Designing a nanobody against a bacterial sulfurtransferase

How does a binder grip a surface where greasy side chains sit among charged ones? That is the problem at this mostly helical site on a bacterial sulfurtransferase. Tryptophan, proline and leucine offer nonpolar surface to cover, but the nearby acids and bases need polar partners if they are to give up their water.

The target sequence is: MNTELPERDGDGYLTDMNAWTPEVARAMAEDDEYELTDEKWQQILKAREYYDEFNVVPPIRKFSKYLGADQKAMFKLWLTGPMKPITKYGGLPKPTGCV

The starting nanobody is: QVQLVESGGALVQPGGSLRLSCAASGFTFNFLVMRWYRQAPGKEREWVAAINLYFGTTTYEDSVKGRFTISRDDARNTVYLQMNSLKPEDTAVYYCAAGWPGLRSRRSPEGGYDHWGQGTQVTVSS

This is the structural model for those sequences.
Amino acid sequence: MNTELPERDGDGYLTDMNAWTPEVARAMAEDDEYELTDEKWQQILKAREYYDEFNVVPPIRKFSKYLGADQKAMFKLWLTGPMKPITKYGGLPKPTGCV
Amino acid sequence: QVQLVESGGALVQPGGSLRLSCAASGFTFNFLVMRWYRQAPGKEREWVAAINLYFGTTTYEDSVKGRFTISRDDARNTVYLQMNSLKPEDTAVYYCAAGWPGLRSRRSPEGGYDHWGQGTQVTVSS
């Protein structure tokens, strides 16, 4: 992979969300040794779609409804609170609440 | 190299229809959000409609809902804007733009995050 990573802050988030591309996202995950399965990838793209429409990062309750997904299944998929890895590898602002 | 080319602008009577085309090259087409903007004389450029090409989701500015429809032809890397029931207030230069989802330029006329075409003139006049 020949993609140079844009600047990341101390928590690993992109400092400029407009530097995000799919290739950047994959490089960030590879650098972190984080597995981005197809299902995780689709949820990341949905989060960017949500942000495109509403100009905010949704809390997990709203996002699960937007996806039509069960919250328990999302926690199982991500093995953590889902919104943190979703926003990190989605190049979106840090969530303002828990999860 | 990314390029966007609009076409289809014309002079039409009120109540008429037009279909605009936006052909894209140099992109992985299915990851784009394609947007239509318009700029009337003496006004700021405004957002009209968008399609998320990965999920197929379409959105429209309230004043064009029910009259304008976005569609796509993936084989030609082209997005269309079907404009029906045209009104004089729809007169503008229409631009297509492309970028990744989640860019803050969705409603902004600033650009910089999307690739832009050169525009096509639509005139609605009796």
């Amino acid at each position: 992979m020949n993609t140079e990573l844009p600047e990341r802050d101390g928590d690993g988030y992109l400092t400029d969300m407009n530097a995000w591309t799919p290739e950047v996202a994959r490089a960030m995950a590879e650098d972190d040794e984080y597995e981005l399965t197809d299902e995780k990838w689709q949820q990341i793209l949905k989060a960017r779609e949500y942000y495109d429409e509403f100009n905010v990062v949704p809390p997990i309750r709203k996002f699960s409804k937007y996806l039509g997904a069960d919250q328990k299944a999302m926690f199982k998929l991500w093995l953590t609170g889902p919104m943190k890895p979703i926003t990190k590898y989605g190049g979106l602002p840090k969530p303002t609440g828990c999860v | 190299q990314v390029q966007l080319v609009e076409s289809g602008g014309a002079l039409v009577q009120p109540g008429g229809s037009l279909r605009l085309s936006c052909a894209a090259s140099g992109f992985t087409f299915n990851f784009l959000v394609m947007r239509w903007y318009r700029q009337a004389p003496g006004k700021e450029r405004e957002w009209v409609a968008a399609i998320n090409l990965y999920f197929g989701t379409t959105t429209y500015e309230d004043s064009v809902k029910g009259r304008f429809t976005i569609s796509r032809d993936d084989a030609r890397n082209t997005v269309y804007l079907q404009m029906n029931s045209l009104k004089p207030e729809d007169t503008a230069v229409y631009y297509c733009a492309a970028g990744w989802p989640g860019l803050r330029s969705r409603r902004s006329p600033e650009g910089g995050y999307d690739h832009w075409g050169q525009g096509t003139q639509v005139t609605v006049s009796s």

Every structure and every gain or loss in binding here is computed, with no measurement to confirm it. Residues are numbered sequentially along each chain, not by an antibody scheme. Each mutant is made from the best design so far, which we call the baseline, and compared with it.

1. We begin with W100Y and R104S, both in the nanobody's CDR3 loop. W100 rests against the target's W20, T21 and P22, while R104 hydrogen-bonds to target Y51. Predicted affinity rises, and this mutant becomes the baseline. Y100 covers the same residues, and S104 only grazes target N18. A smaller ring apparently suffices and the bond to Y51 seems dispensable, though we cannot credit either mutation alone.

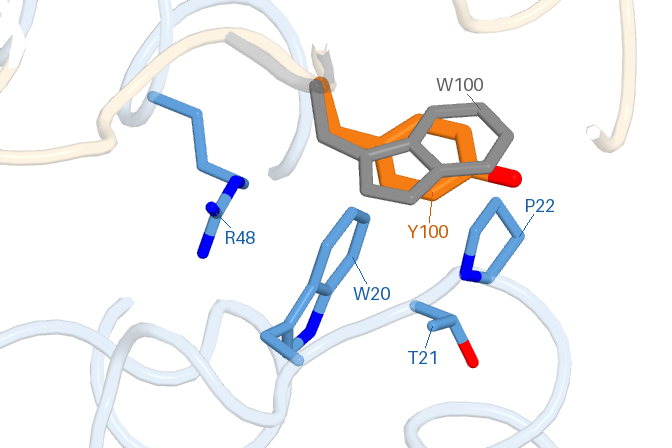
W100Y is shown with the old side chain in gray, the new one in orange, and target W20, T21, P22 and R48 in blue. Throughout, dashed lines are the polar contacts of just the one model drawn; only those that persist from model to model count as bonds in the text.

2. Now take F55Y in CDR2 with L103Y in CDR3. F55 lies against Q42, L45 and K46 on a target helix, and L103 touches target N18. The calculation strongly disfavors the pair, so the baseline stays. No reliable bound arrangement emerges. Either the added hydroxyl at 55 or the larger ring at 103 might be hard to accommodate.

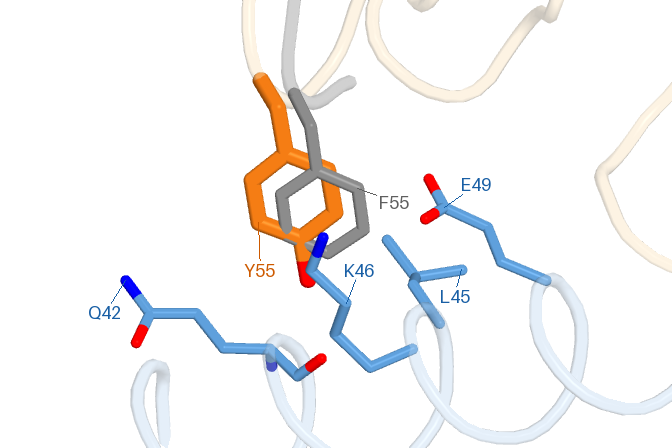
F55Y appears beside target Q42, L45, K46 and E49.

3. Y100N replaces the ring lying on target W20, T21 and P22 with a small amide. Predicted affinity increases, and we keep the mutation. N100 touches W20 and hydrogen-bonds to its backbone. In CDR1, the binder's N30 gains hydrogen bonds to target T21 and the E23 backbone, while its neighbor F31 leaves target P22, W41 and L45. The smaller residue probably lets the loops settle differently, trading aromatic packing for polar contacts.

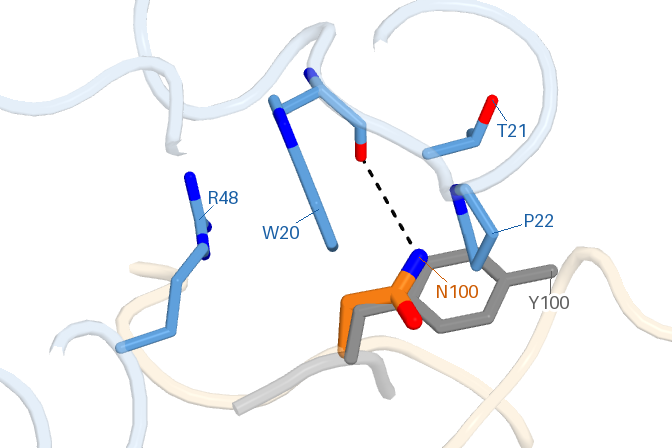
Y100N is drawn with target W20, T21, P22 and R48.

4. Consider F55R with R106G. The binder's F55 covers target L45 and K46, and R106 in CDR3 forms a salt bridge with target D52. This mutant comes out far behind in the prediction and is dropped. It has no dependable pose, but a positive charge beside a leucine and a lysine is a plausible liability. Glycine also cannot form the salt bridge.

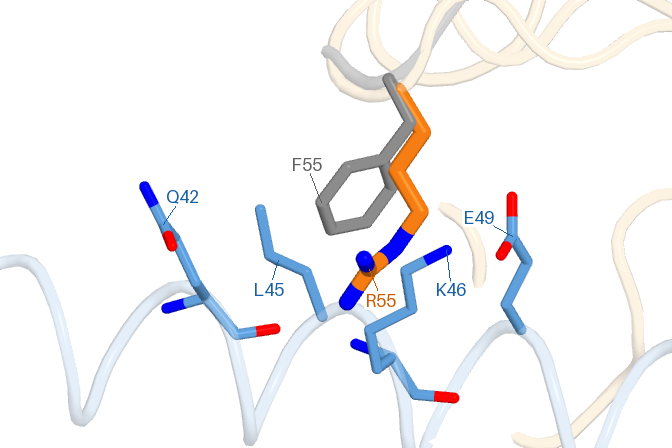
F55R is overlaid on the baseline pose near target Q42, L45, K46 and E49.

5. Here T57Y accompanies N100W. T57 in CDR2 hydrogen-bonds to target E49, and N100 to the backbone of target W20. Predicted affinity falls sharply, and neither mutation is kept. The binder shifts, with Y57 bonding to target K46 instead and W100 spreading over W20, T21 and P22. Binder F31 returns to P22 and L45, while N30 loses its bonds to T21 and the E23 backbone. Both larger side chains may be disrupting useful polar contacts.

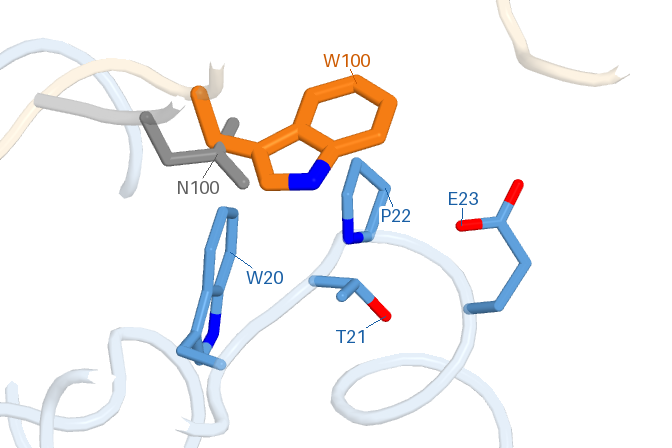
N100W is shown against target W20, T21, P22 and E23.

6. G102Y puts a ring on a CDR3 glycine whose backbone hydrogen-bonds to target D52. Predicted affinity is much lower, so glycine stays. There is no trustworthy pose, but this time one mutation is responsible. The loop probably runs too close to the target to fit a ring, or needs a backbone shape that glycine adopts easily.

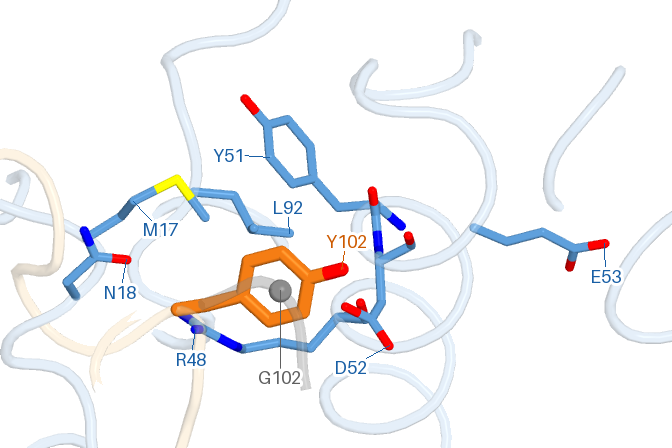
G102Y is placed on the baseline pose among target residues including N18, R48, Y51 and D52.

7. We turn to CDR1 with N30I and L32F. N30 lies along target T21, P22 and E23, hydrogen-bonding to T21 and E23, while L32 touches target W20, P22 and L45. The mutant is heavily disfavored by the calculation and set aside. Its placement is uncertain. Isoleucine cannot make the amide's hydrogen bonds, and phenylalanine may overfill the leucine's space, so either could explain the loss.

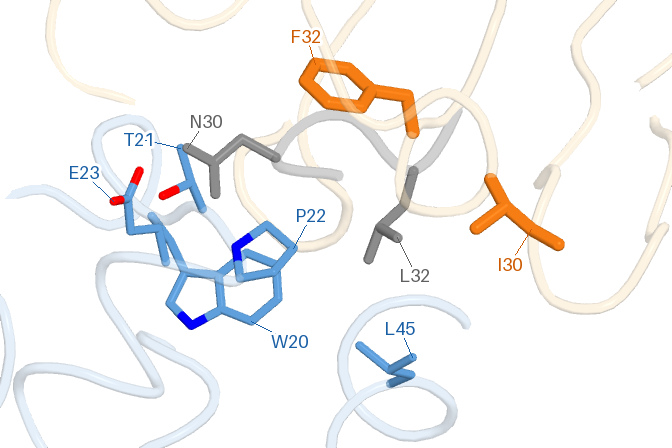
N30I and L32F are superimposed on the baseline pose beside target W20, T21, P22, E23 and L45.

8. Next we pair F55K with R107L. F55 sits on target L45 and K46, whereas R107 in CDR3 has no lasting contact with the target. Predicted affinity decreases steeply, leaving the baseline in place. No convincing complex is found. Suspicion falls on the lysine, which removes a ring and brings like charge toward K46, although an indirect effect of L107 remains possible.

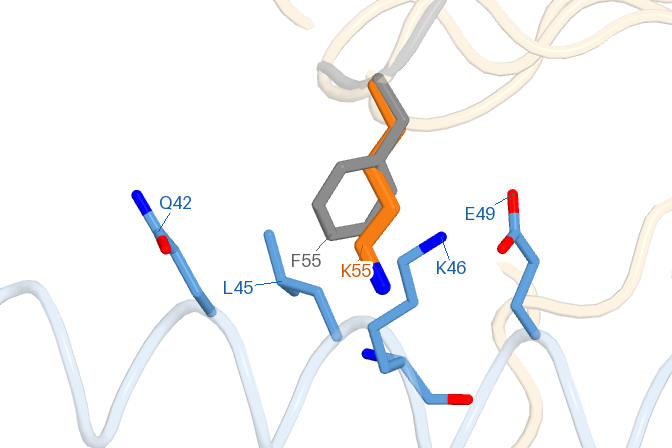
F55K is laid over the baseline pose with target Q42, L45, K46 and E49.

9. What about F55Y together with G102W? F55 contacts target L45 and K46, and the G102 backbone bonds to target D52. In the prediction this mutant comes out far behind, and we discard it. We have no reliable new contacts to inspect. Since tyrosine alone is so costly at 102, tryptophan could well account for the result, leaving the effect of F55Y unresolved.

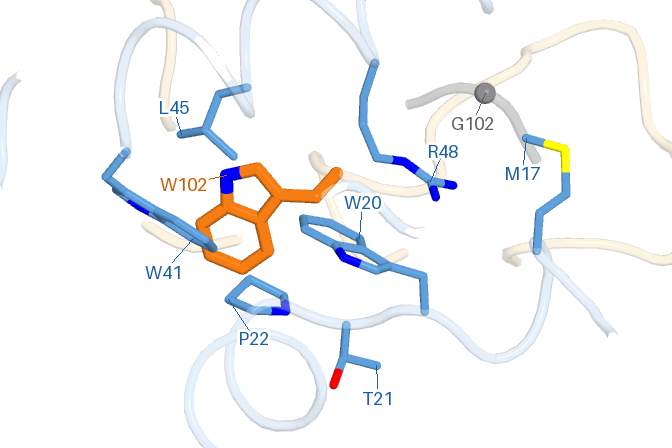
G102W is overlaid on the baseline pose near target residues including M17, W20, W41, L45 and R48.

10. This mutant combines F31Y in CDR1 with S105G and R106F in CDR3. Of the old residues, only R106 steadily engages the target, through its salt bridge to D52. Predicted affinity is higher, and all three mutations carry forward. F106 just brushes D52, while Y31 and G105 make no steady contact. The binder's G102 gains a backbone-to-backbone hydrogen bond with target R48, though L32 loses its packing on target W20 and P101 on D52. A reseated CDR3 may outweigh the lost salt bridge, but the individual contributions are unknown.

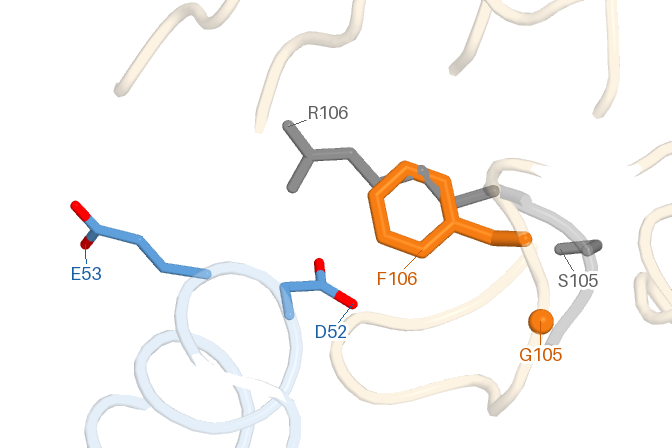
R106F and S105G are drawn with target D52 and E53.

11. Now we have N100Y and D114Q, both in CDR3. In this baseline N100 rests on target W20, and D114 has no regular partner on the target. Predicted affinity falls, and the baseline holds. Y100 spans W20, T21 and P22, and binder Y31 reaches target P22 and W41, hydrogen-bonding to the latter. Meanwhile binder N30 loses its T21 packing and E23 backbone bond, and L32 leaves P22. The new ring contacts seem a poor exchange.

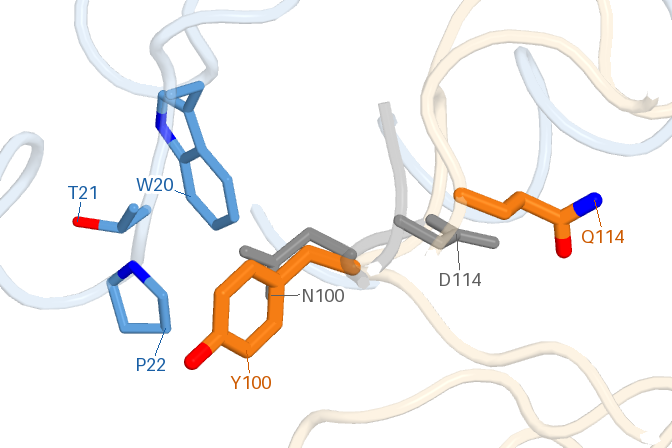
N100Y and D114Q are shown with target W20, T21 and P22.

12. Pair N100Y instead with S108N, changing the residue on target W20 and a CDR3 serine without steady target contact. The calculation disfavors this mutant, so we leave it. Y100 and Y31 make the same contacts as in mutant 11, and N30 and L32 suffer the same losses. That repetition points toward the shared tyrosine at 100.

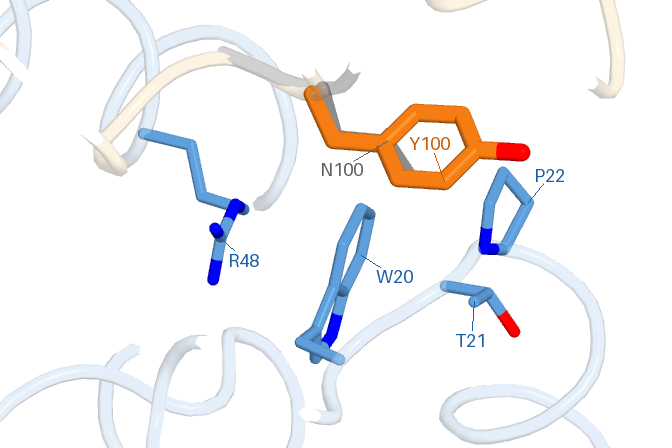
N100Y appears beside target W20, T21, P22 and R48.

13. Here N100Y comes with E110R and G111S. N100 touches target W20, while the other two CDR3 residues have no persistent target contact. Predicted affinity is far lower, and none is retained. The pose moves, Y100 covers W20 through P22, and binder Y31 meets target P22 and W41 and hydrogen-bonds to R26. N30 and L32 lose the same contacts again. Reversing the charge at 110 may disturb the loop further.

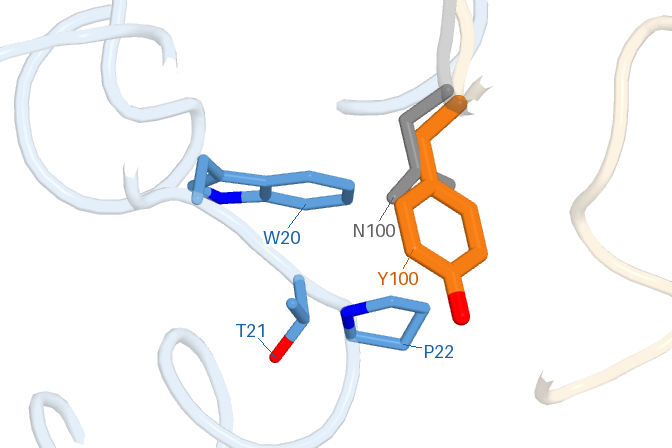
N100Y is viewed against target W20, T21 and P22.

14. Take M34V with N100Y. M34 in CDR1 makes no stable target contact, and N100 lies on target W20. The mutant comes out behind in the prediction and is not adopted. Y100 again extends over T21 and P22, and binder Y31 now rests on target P22 and L45. The familiar losses at N30 and L32 probably matter, while the valine's own effect cannot be separated.

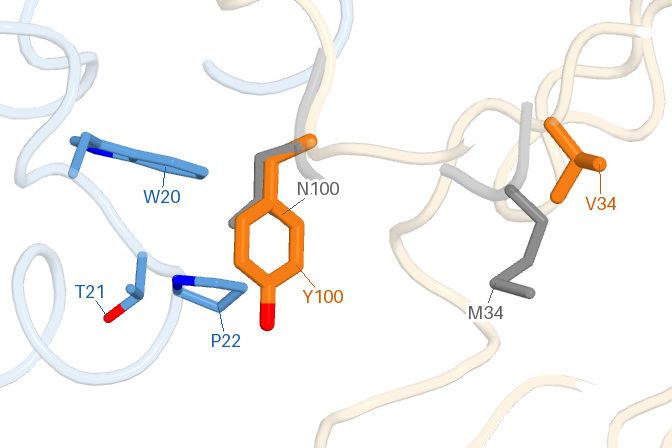
N100Y and M34V are drawn with target W20, T21 and P22.

15. We now combine N100Y, at the contact with target W20, and G111S, at a position with no steady target partner. Predicted affinity decreases, so the baseline remains. Y100 covers its usual patch, binder T28 bonds to target E23, and Y31 engages target P22 and R26, yet N30 and L32 give up the same contacts. The loss is milder than in mutant 13, suggesting that E110R adds a penalty there.

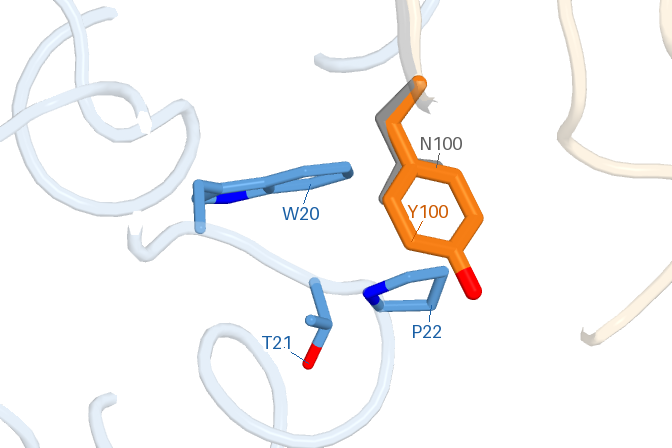
N100Y is shown next to target W20, T21 and P22.

16. Consider R107K and D114Q, at CDR3 positions that have no sustained contact with the target. This mutant is favored by the calculation and becomes the baseline. Neither K107 nor Q114 gains a steady partner, so the contacts do not explain the improvement.

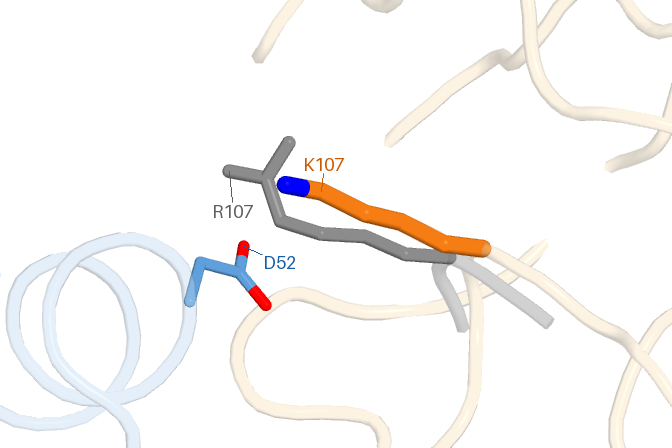
R107K is drawn with target D52.

Mutant 16 is the best design overall, with much higher predicted affinity than the start. It carries F31Y, W100N, R104S, S105G, R106F, R107K and D114Q.

Its sequence is: QVQLVESGGALVQPGGSLRLSCAASGFTFNYLVMRWYRQAPGKEREWVAAINLYFGTTTYEDSVKGRFTISRDDARNTVYLQMNSLKPEDTAVYYCAAGNPGLSGFKSPEGGYQHWGQGTQVTVSS

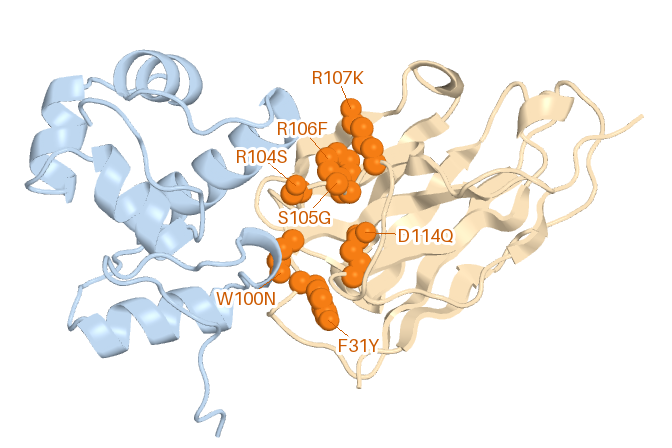
The whole final complex shows the target in pale blue, the nanobody in pale orange, and side chains that differ from the start as orange spheres.

So what does this target want? Around its W20 to E23 stretch, the predictions favor compact binder side chains: asparagine at 100, a hydrogen-bonding asparagine at 30, and leucine at 32. Around target L45, the favored design keeps the rings of Y54 and F55. The target's acids receive polar partners, with binder R35 meeting D52, T57 meeting E49 and Y113 meeting D16.

In CDR3, the backbone does much of the modelled work. P101 and G102 hydrogen-bond to target R48, G102 also to D52, and S104 to N18. Alongside them, L103 rests on N18 and F106 on D52, so position 106 need not supply a salt bridge.

The predictions argue most clearly against rings at 102 and, compared with asparagine, at 100. They also caution against positive charge at 55 or 110 and against pairing I30 with F32, though that evidence comes from combined mutations. At this site, they favor a close fit of loops and hydrogen bonds over simply adding bulk.